Mutating a nanobody against a DUF4406 domain-containing protein

The target, a DUF4406 domain-containing protein or possibly one domain of it: MIIYLSGPITGYPDGNRPAFAAAAARLSHDGHTVINPHDLFQEDERLLRWEDYMRVDLAALLTCDQVQLLPGWDASRGARLEKYVAEQLGMPVVEDTGAA

The starting nanobody, numbered sequentially along its chain: QVQLQESGGGLVQAGGSLRLSCAASGTGFRIFFDGWYRQAPGKEREFVATITSNGIIMYADSVKGRFTISRDNAKNTVYLQMNSLKPEDTAVYYCAVLTFEVDDPDKYDFYWGQGTQVTVSS

Backbone model:
């Protein structure tokens, strides 16, 4: 499956990259393709407003089979929107318990 | 509060072309992205193509090179040009739109069109 990782980034140390990386590694080990939002941006992208990030993220999410929610998603504005869109599309949404 | 009007479907022979449109009307909203989905009888709804308000475009692998999505921002209308149609493209096509309220970016809504039938005969 192609799985989109959704979780809190803003306000977390290092943008919560360790949690995203751990989840990506586990899912990749199980044979899935993982879309990690941290991989969608290059340093030369200067339009770094929340809406600009979300447009890129959601465009990638739309191509996926499933969304996996990382711990803390409920307090994340971006993760809540990603979950909402996935639900409106009938895309499966699975909560990750944080297993490293 | 947002109304979607789809058009352009119909019956076409394999190898033919159709152009779908989806016009969004109403006030007090900004479009975040538009997209097209399709559902064949007895199958799950599947992603076809999307375009964001700032022009990011994605296609499903099954339609790359044959379908082109575009947008007229002045008319809030998204188009899907479908070329080289195959019987496998037969489905009801739905436009989907994510909007934000102009005055509150934390208030967002998702809208589906009514669906338009595309039938490709061999």
């Amino acid at each position: 499956m192609i799985i989109y990782l959704s979780g809190p980034i803003t306000g977390y140390p290092d943008g919560n990259r360790p949690a995203f990386a751990a989840a990506a590694a586990r899912l990749s080990h199980d044979g899935h393709t993982v879309i990690n939002p941290h991989d969608l941006f290059q340093e030369d992208e200067r339009l770094l407003r929340w809406e600009d990030y979300m447009r890129v993220d959601l465009a990638a999410l739309l191509t996926c089979d499933q969304v996996q929610l990382l711990p803390g998603w409920d307090a994340s504005r971006g993760a809540r929107l990603e979950k909402y869109v996935a639900e409106q599309l009938g895309m499966p949404v699975v909560e990750d318990t944080g297993a490293a | 509060q947002v109304q979607l009007q789809e058009s352009g479907g119909g019956l076409v022979q394999a190898g033919g072309s159709l152009r779908l449109s989806c016009a969004a009307s109403g006030t007090g909203f900004r479009i975040f992205f538009d997209g097209w989905y399709r559902q064949a009888p007895g199958k799950e709804r599947e992603f076809v193509a999307t375009i964001t308000s700032n022009g990011i475009i994605m296609y499903a692998d099954s339609v790359k090179g044959r379908f082109t999505i575009s947008r007229d921002n002045a008319k809030n209308t998204v188009y899907l040009q479908m070329n080289s149609l195959k019987p496998e493209d037969t489905a009801v096509y739905y436009c989907a739109v994510l909007t934000f309220e102009v005055d509150d970016p934390d208030k967002y809504d998702f809208y589906w069109g009514q669906g338009t039938q595309v039938t490709v005969s061999s």

All structures and binding outcomes described here were computed by prediction, not measured.

1. With methionine in place of Phe100 in CDR3, predicted binding was stronger than for the starting nanobody. The phenylalanine had packed against the target's Trp50 and Leu81, which methionine only grazed, while the binder's Asp106 added packing to its salt bridge with target Arg77. The flexible side chain may have let the loop settle more favorably. This design became the incumbent, the best so far and the basis for further mutation.

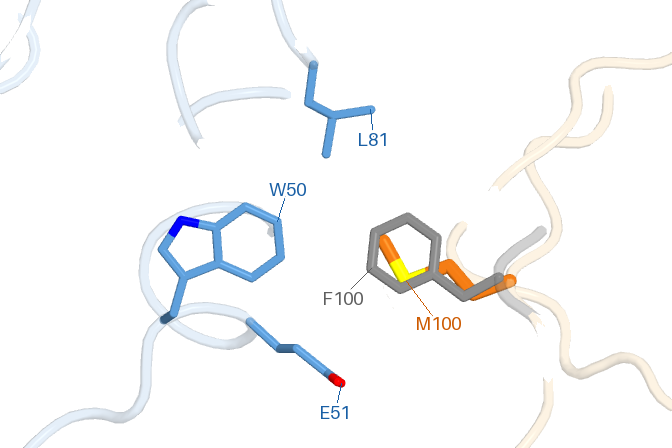
Methionine (orange) in place of Phe100 (gray), with the target's Trp50, Glu51 and Leu81 in blue. Throughout, dashed lines are the polar contacts of just the one model drawn; the description keeps to bonds found in a majority of the models.

2. When glutamine in place of Met58 in CDR2 and glutamate in place of Val102 in CDR3 were modeled together, the stability of the complex was essentially unaffected. Glutamine lay against the target's Ala59 and Thr63 as methionine had, and neither residue at 102 made lasting contact. The binder's framework Phe47 came away from target Leu62. Neither mutation was kept.

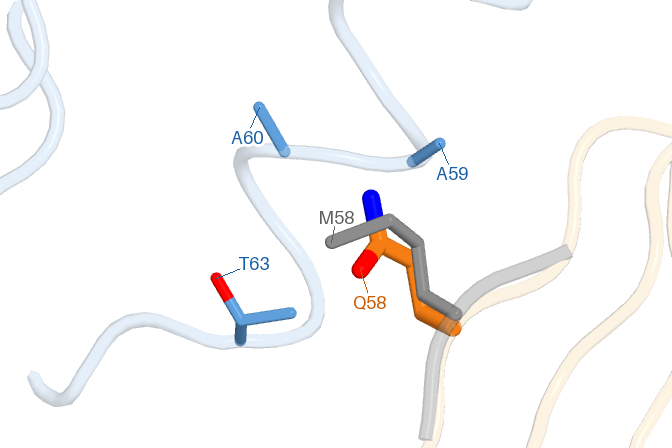
Glutamine in place of Met58, near target Ala59, Ala60 and Thr63.

3. With glutamine in place of Met58 as its only mutation, the binder was expected to underperform the incumbent. Contacts with the target's Ala59 and Thr63 persisted, but binder Phe47 again left target Leu62. A polar amide may suit this partly nonpolar patch less well than methionine does. The comparison also suggested that Glu102 had offset a cost in the previous trial. The incumbent stayed.

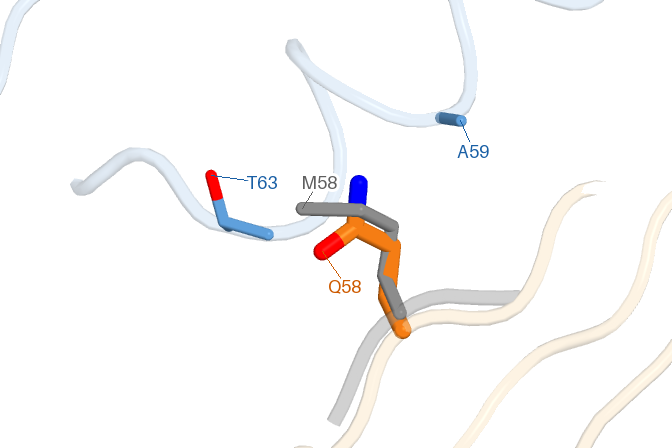
Glutamine in place of Met58, beside target Ala59 and Thr63.

4. Predicted affinity after putting leucine in place of Lys107 in CDR3 was about unchanged. Neither side chain touched the target consistently, which probably explains why trading a positive charge for a hydrophobic group mattered so little. Lysine was retained.

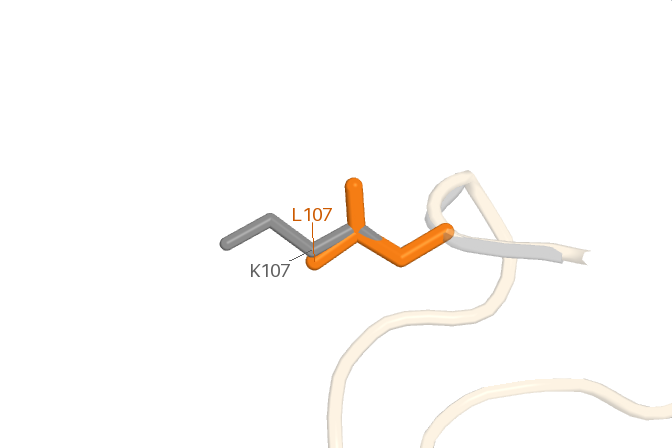
Leucine in place of Lys107, with no target residue near enough to draw.

5. With asparagine in place of Phe110 in CDR3, the binder was predicted to hold the target far less firmly. Phenylalanine had rested on the target's Tyr84, Gln88 and Leu89, with a backbone hydrogen bond to Tyr84. The mutant had no reliable docked position, so its contacts could not be read. A short, polar side chain was presumably a poor cover for this largely hydrophobic surface, and it was dropped.

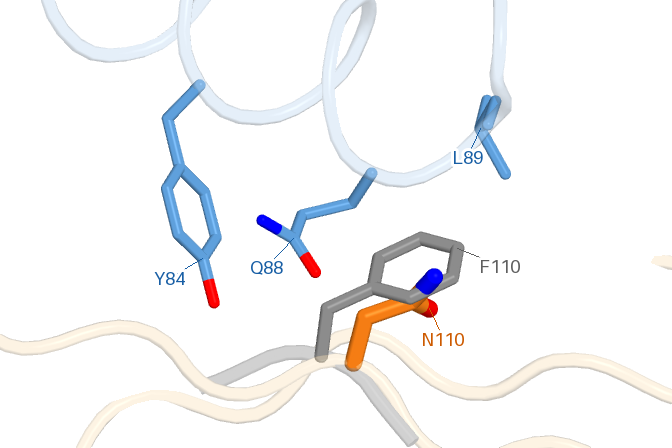
Asparagine in place of Phe110, with target Tyr84, Gln88 and Leu89.

6. With lysine in place of Phe33 in CDR1 and isoleucine in place of Asp109 in CDR3, computed binding was much weaker than for the incumbent, and no dependable complex emerged. Phe33 had sat against the target's Leu58, Leu62 and Val85, whereas Asp109 had only brushed target Tyr84. Placing a charge among three aliphatic residues was the likelier problem, although the mutations were not separated. Both were discarded.

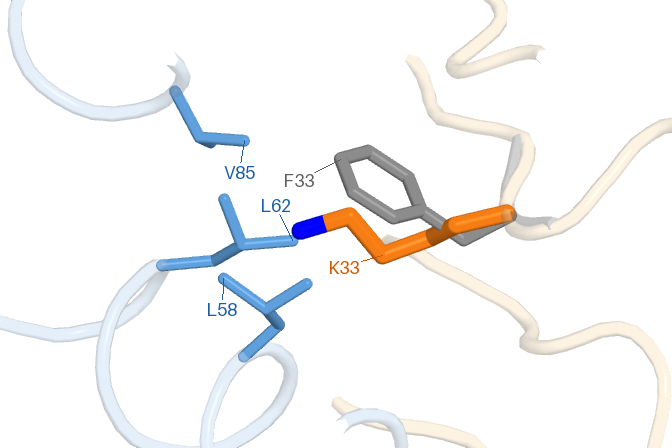
Lysine in place of Phe33, overlaid on the earlier design's pose, with target Leu58, Leu62 and Val85.

7. When valine in place of Phe110 was modeled, the complex was greatly destabilized. The backbone hydrogen bond to target Tyr84 and the packing on Gln88 survived, but packing on Tyr84 and Leu89 disappeared, as did that of binder Asp106 on target Arg77. Hydrophobicity alone seemed insufficient, since valine apparently lacked the reach to span the patch. Phenylalanine stayed.

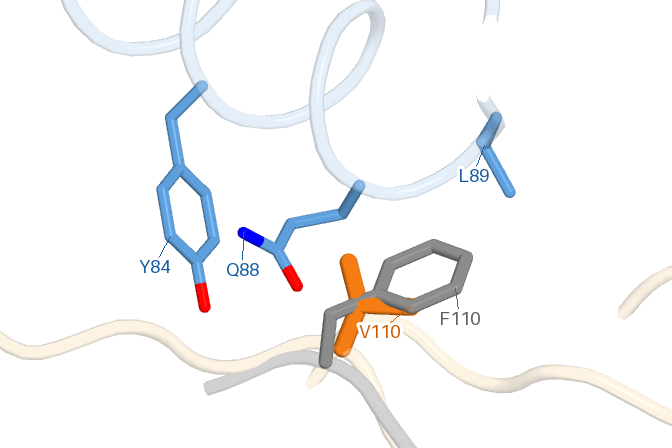
Valine in place of Phe110, facing target Tyr84, Gln88 and Leu89.

8. Carrying glutamate in place of Asp106 in CDR3, the binder was expected to fall short of the incumbent. Both acids packed against the target's Arg77 and formed a salt bridge with it, so the contacts did not explain the difference. The extra methylene may have made the same pairing more costly to hold in position. Aspartate was kept.

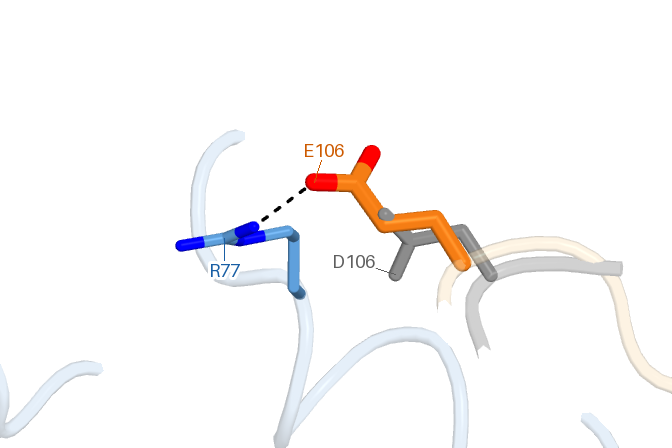
Glutamate in place of Asp106, next to target Arg77.

9. Modeled affinity after putting glutamate in place of Thr52 in CDR2 was reduced. Glutamate packed against target Arg55 as threonine had, but formed no salt bridge despite the opposite charges. Binder Leu98 gained contact with target Leu81, while Phe47 lost the target's Leu62 and Thr63 and Asp106 lost its packing on Arg77. The longer side chain may have nudged the binder out of alignment, and it was not adopted.

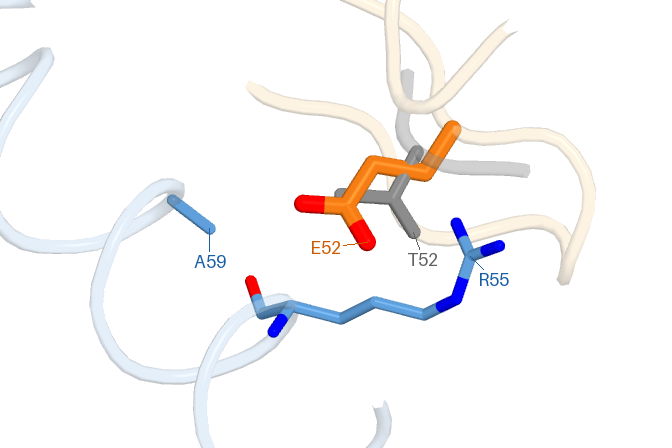
Glutamate in place of Thr52, with target Arg55 and Ala59.

10. With isoleucine in place of Arg30 in CDR1 and leucine in place of Tyr108 in CDR3, the binder's predicted hold on the target was much looser. Arg30 had formed a salt bridge with target Glu51, albeit near the like charge of Arg55; isoleucine made no stable contact. Leucine kept tyrosine's contact with target Leu81 but missed Tyr84. Binder Phe33 and Asp106 also lost packing on target Val85 and Arg77, respectively, and a new backbone hydrogen bond from binder Pro105 to Arg77 evidently did not compensate. Either mutation could have been responsible, and both were dropped.

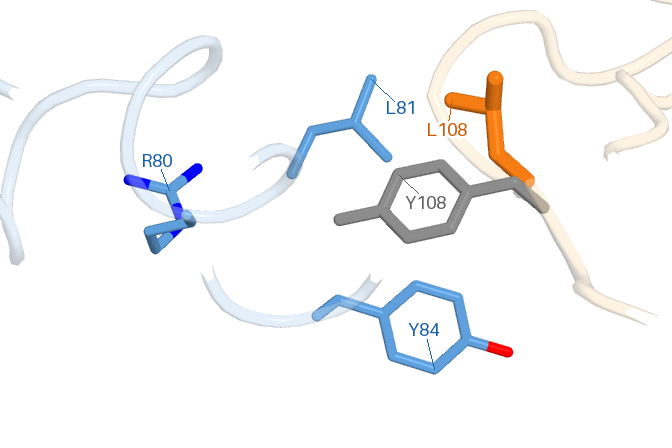
Leucine in place of Tyr108, with target Arg80, Leu81 and Tyr84.

11. With tyrosine in place of Phe33 and asparagine in place of Ile56 in CDR2, predicted binding fell far below the incumbent's, and the binder could not be placed with confidence. Both mutations added polarity where nonpolar side chains had packed: Phe33 on the target's Leu58, Leu62 and Val85, and Ile56 on its Arg55 and Val56. Burying a hydroxyl or an amide could have been costly, but their shares were unresolved. Neither was retained.

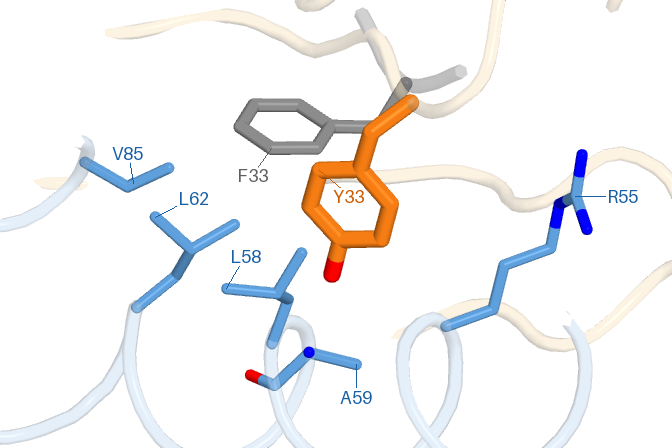
Tyrosine in place of Phe33, with target Arg55, Leu58, Ala59, Leu62 and Val85.

12. When aspartate in place of Gly28 in CDR1 and glutamine in place of Met58 were modeled together, the complex was stabilized. Position 28 had no persistent target contact before or after. Gln58 still lay on the target's Ala59 and Thr63, and binder Phe47 lost Leu62 and Thr63, so the contacts did not account for the gain. Because Gln58 alone had been unfavorable, the comparison pointed to Asp28, at least in this pairing, perhaps through loop shape or overall charge. The double mutant, still carrying Met100, became the incumbent.

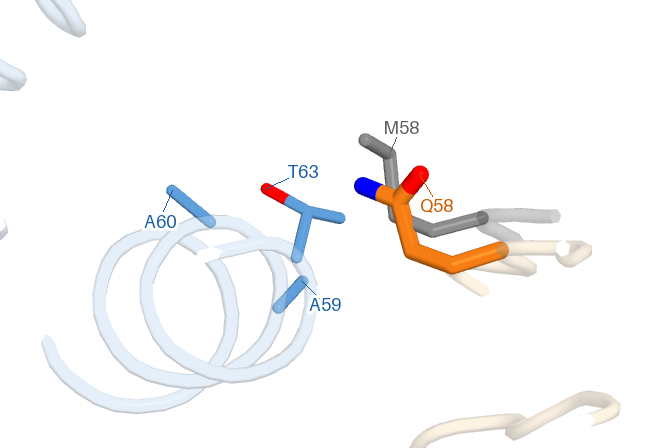
Glutamine in place of Met58, shown with target Ala59, Ala60 and Thr63.

13. With tryptophan in place of Phe110, the binder was expected to underperform the new incumbent. The larger ring kept all of phenylalanine's contacts and also reached target Val85. However, the binder's Phe33 and Leu98 both lost Val85, and its Pro105 lost target Glu51. Tryptophan seemed to win its extra contact by crowding out its neighbors, and it was set aside.

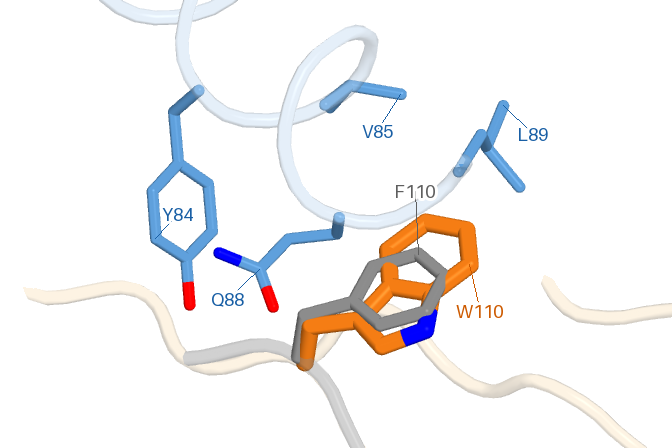
Tryptophan in place of Phe110, with target Tyr84, Val85, Gln88 and Leu89.

14. Computed affinity after putting aspartate in place of Thr52 and tryptophan in place of Leu98 in CDR3 was sharply reduced, with no trustworthy binding geometry. Thr52 had packed on target Arg55, and Leu98 on target Val85. A bulky indole may not have fitted the leucine's space, though the new charge at 52 could also have contributed. The incumbent stood.

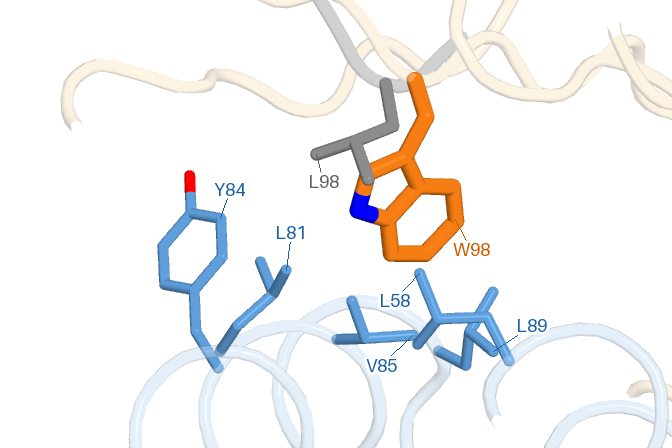
Tryptophan in place of Leu98, with target Leu58, Leu81, Tyr84, Val85 and Leu89.

15. With glycine in place of Tyr108, the binder was predicted to grip the target far less firmly, and its position became uncertain. The mutation removed the ring that had covered the target's Leu81 and Tyr84, and probably loosened CDR3 as well. This suggested that losing tyrosine had also contributed in trial 10. Tyr108 was preserved.

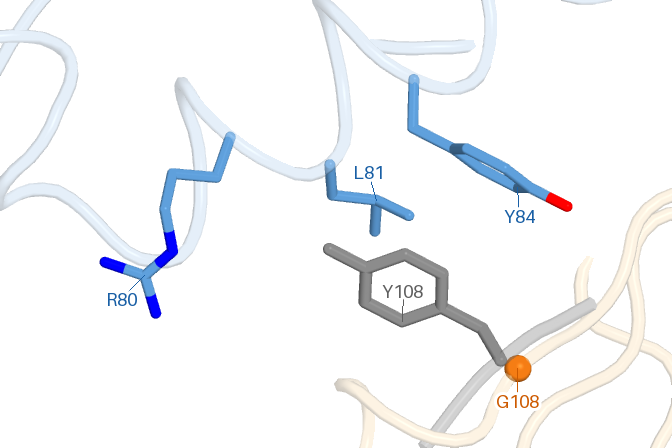
Glycine in place of Tyr108, near target Arg80, Leu81 and Tyr84.

16. With glutamine in place of Thr52, modeled binding was weaker than for the incumbent. Glutamine kept the packing on target Arg55 and hydrogen-bonded to its backbone. Further hydrogen bonds involving backbone atoms joined binder Phe32 to Arg55 and binder Gln58 to target Ala59. Yet the binder's Ile56 and Gln58 lost their packing on target Val56 and Thr63, respectively. As with glutamate, a longer side chain appeared to disturb the surrounding fit, so threonine stayed.

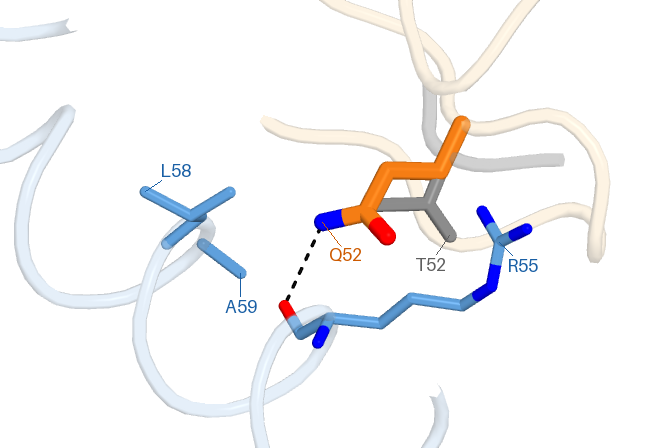
Glutamine in place of Thr52, with target Arg55, Leu58 and Ala59.

17. When glycine in place of Ser53 in CDR2 and glutamate in place of Asp109 were modeled, the complex was destabilized. Serine's hydrogen bond to target Arg55 gave way to a glancing contact, while either acid at 109 scarcely reached target Tyr84. Binder Pro105 and Asp106 lost packing on target Glu51 and Arg77, respectively. The missing hydrogen bond was a plausible cause, but was not tested alone. Neither mutation was carried forward.

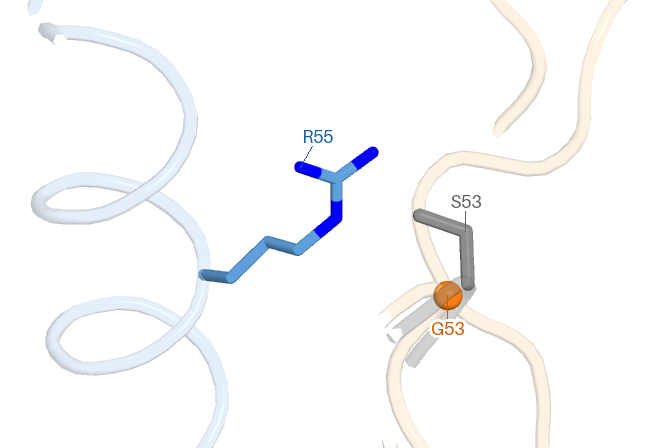
Glycine in place of Ser53, beside target Arg55.

18. Carrying tyrosine in place of Asn54 in CDR2, the binder was expected to trail the incumbent by a wide margin. Asparagine had packed against target Arg55, whereas tyrosine found no regular partner. Binder Ile56 lost Arg55 too, and Pro105 and Asp106 again lost their packing, although Leu98 gained target Leu81. The large ring may have disrupted the way CDR2 wrapped around the arginine. Asparagine was retained.

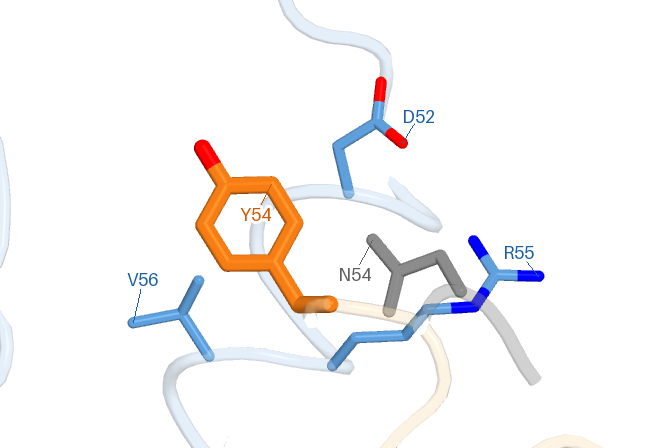
Tyrosine in place of Asn54, with target Asp52, Arg55 and Val56.

19. Predicted affinity after putting leucine in place of Phe110 was about unchanged. Leucine reproduced the packing on the target's Tyr84, Gln88 and Leu89 and the backbone hydrogen bond to Tyr84. The site therefore seemed to need a hydrophobic side chain of suitable reach, whether aromatic or not. With no clear gain, the incumbent remained.

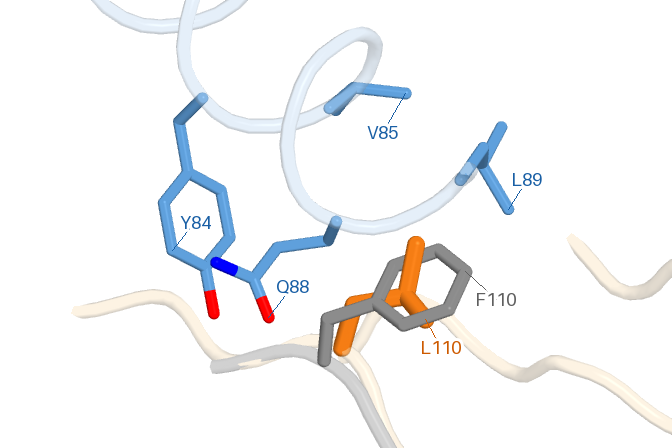
Leucine in place of Phe110, with target Tyr84, Val85, Gln88 and Leu89.

The best design overall came from trial 12 and carried Asp28, Gln58 and Met100. It had a confidently modeled interface and was predicted to bind far better than the starting nanobody.

Its sequence: QVQLQESGGGLVQAGGSLRLSCAASGTDFRIFFDGWYRQAPGKEREFVATITSNGIIQYADSVKGRFTISRDNAKNTVYLQMNSLKPEDTAVYYCAVLTMEVDDPDKYDFYWGQGTQVTVSS

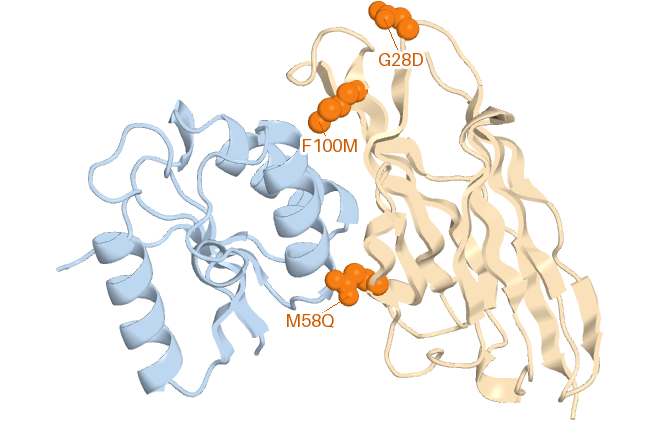
The final complex, with the target in pale blue, the binder in pale orange and the side chains that differ from the start as orange spheres.

The predictions favored a binder that covered the target's helical hydrophobic surface with well-fitted side chains. Binder Phe33 lay on target Leu58, Leu62 and Val85, Leu98 on Val85, and Tyr108 on Leu81 and Tyr84. Position 110 suited phenylalanine or leucine, with asparagine, valine and tryptophan all faring worse. The binder's Phe32, Tyr37, Thr50 and Trp112 added contacts but were never varied.

Around target Arg55, the models preferred the compact Thr52, Ser53 and Asn54 of CDR2, flanked by nonpolar Ile56. Salt bridges joined binder Arg30 to target Glu51 and binder Asp106 to target Arg77, where aspartate outperformed glutamate. Methionine was preferred to phenylalanine at binder position 100, and Gln58 was favored only alongside Asp28.

The changes to avoid, by these predictions, were added polarity on the hydrophobic surface, loss of the Tyr108 ring and bulkier side chains beside target Arg55 or Val85, though some of that evidence came from paired mutations. Extra contacts were a poor guide when they came at the expense of neighboring packing.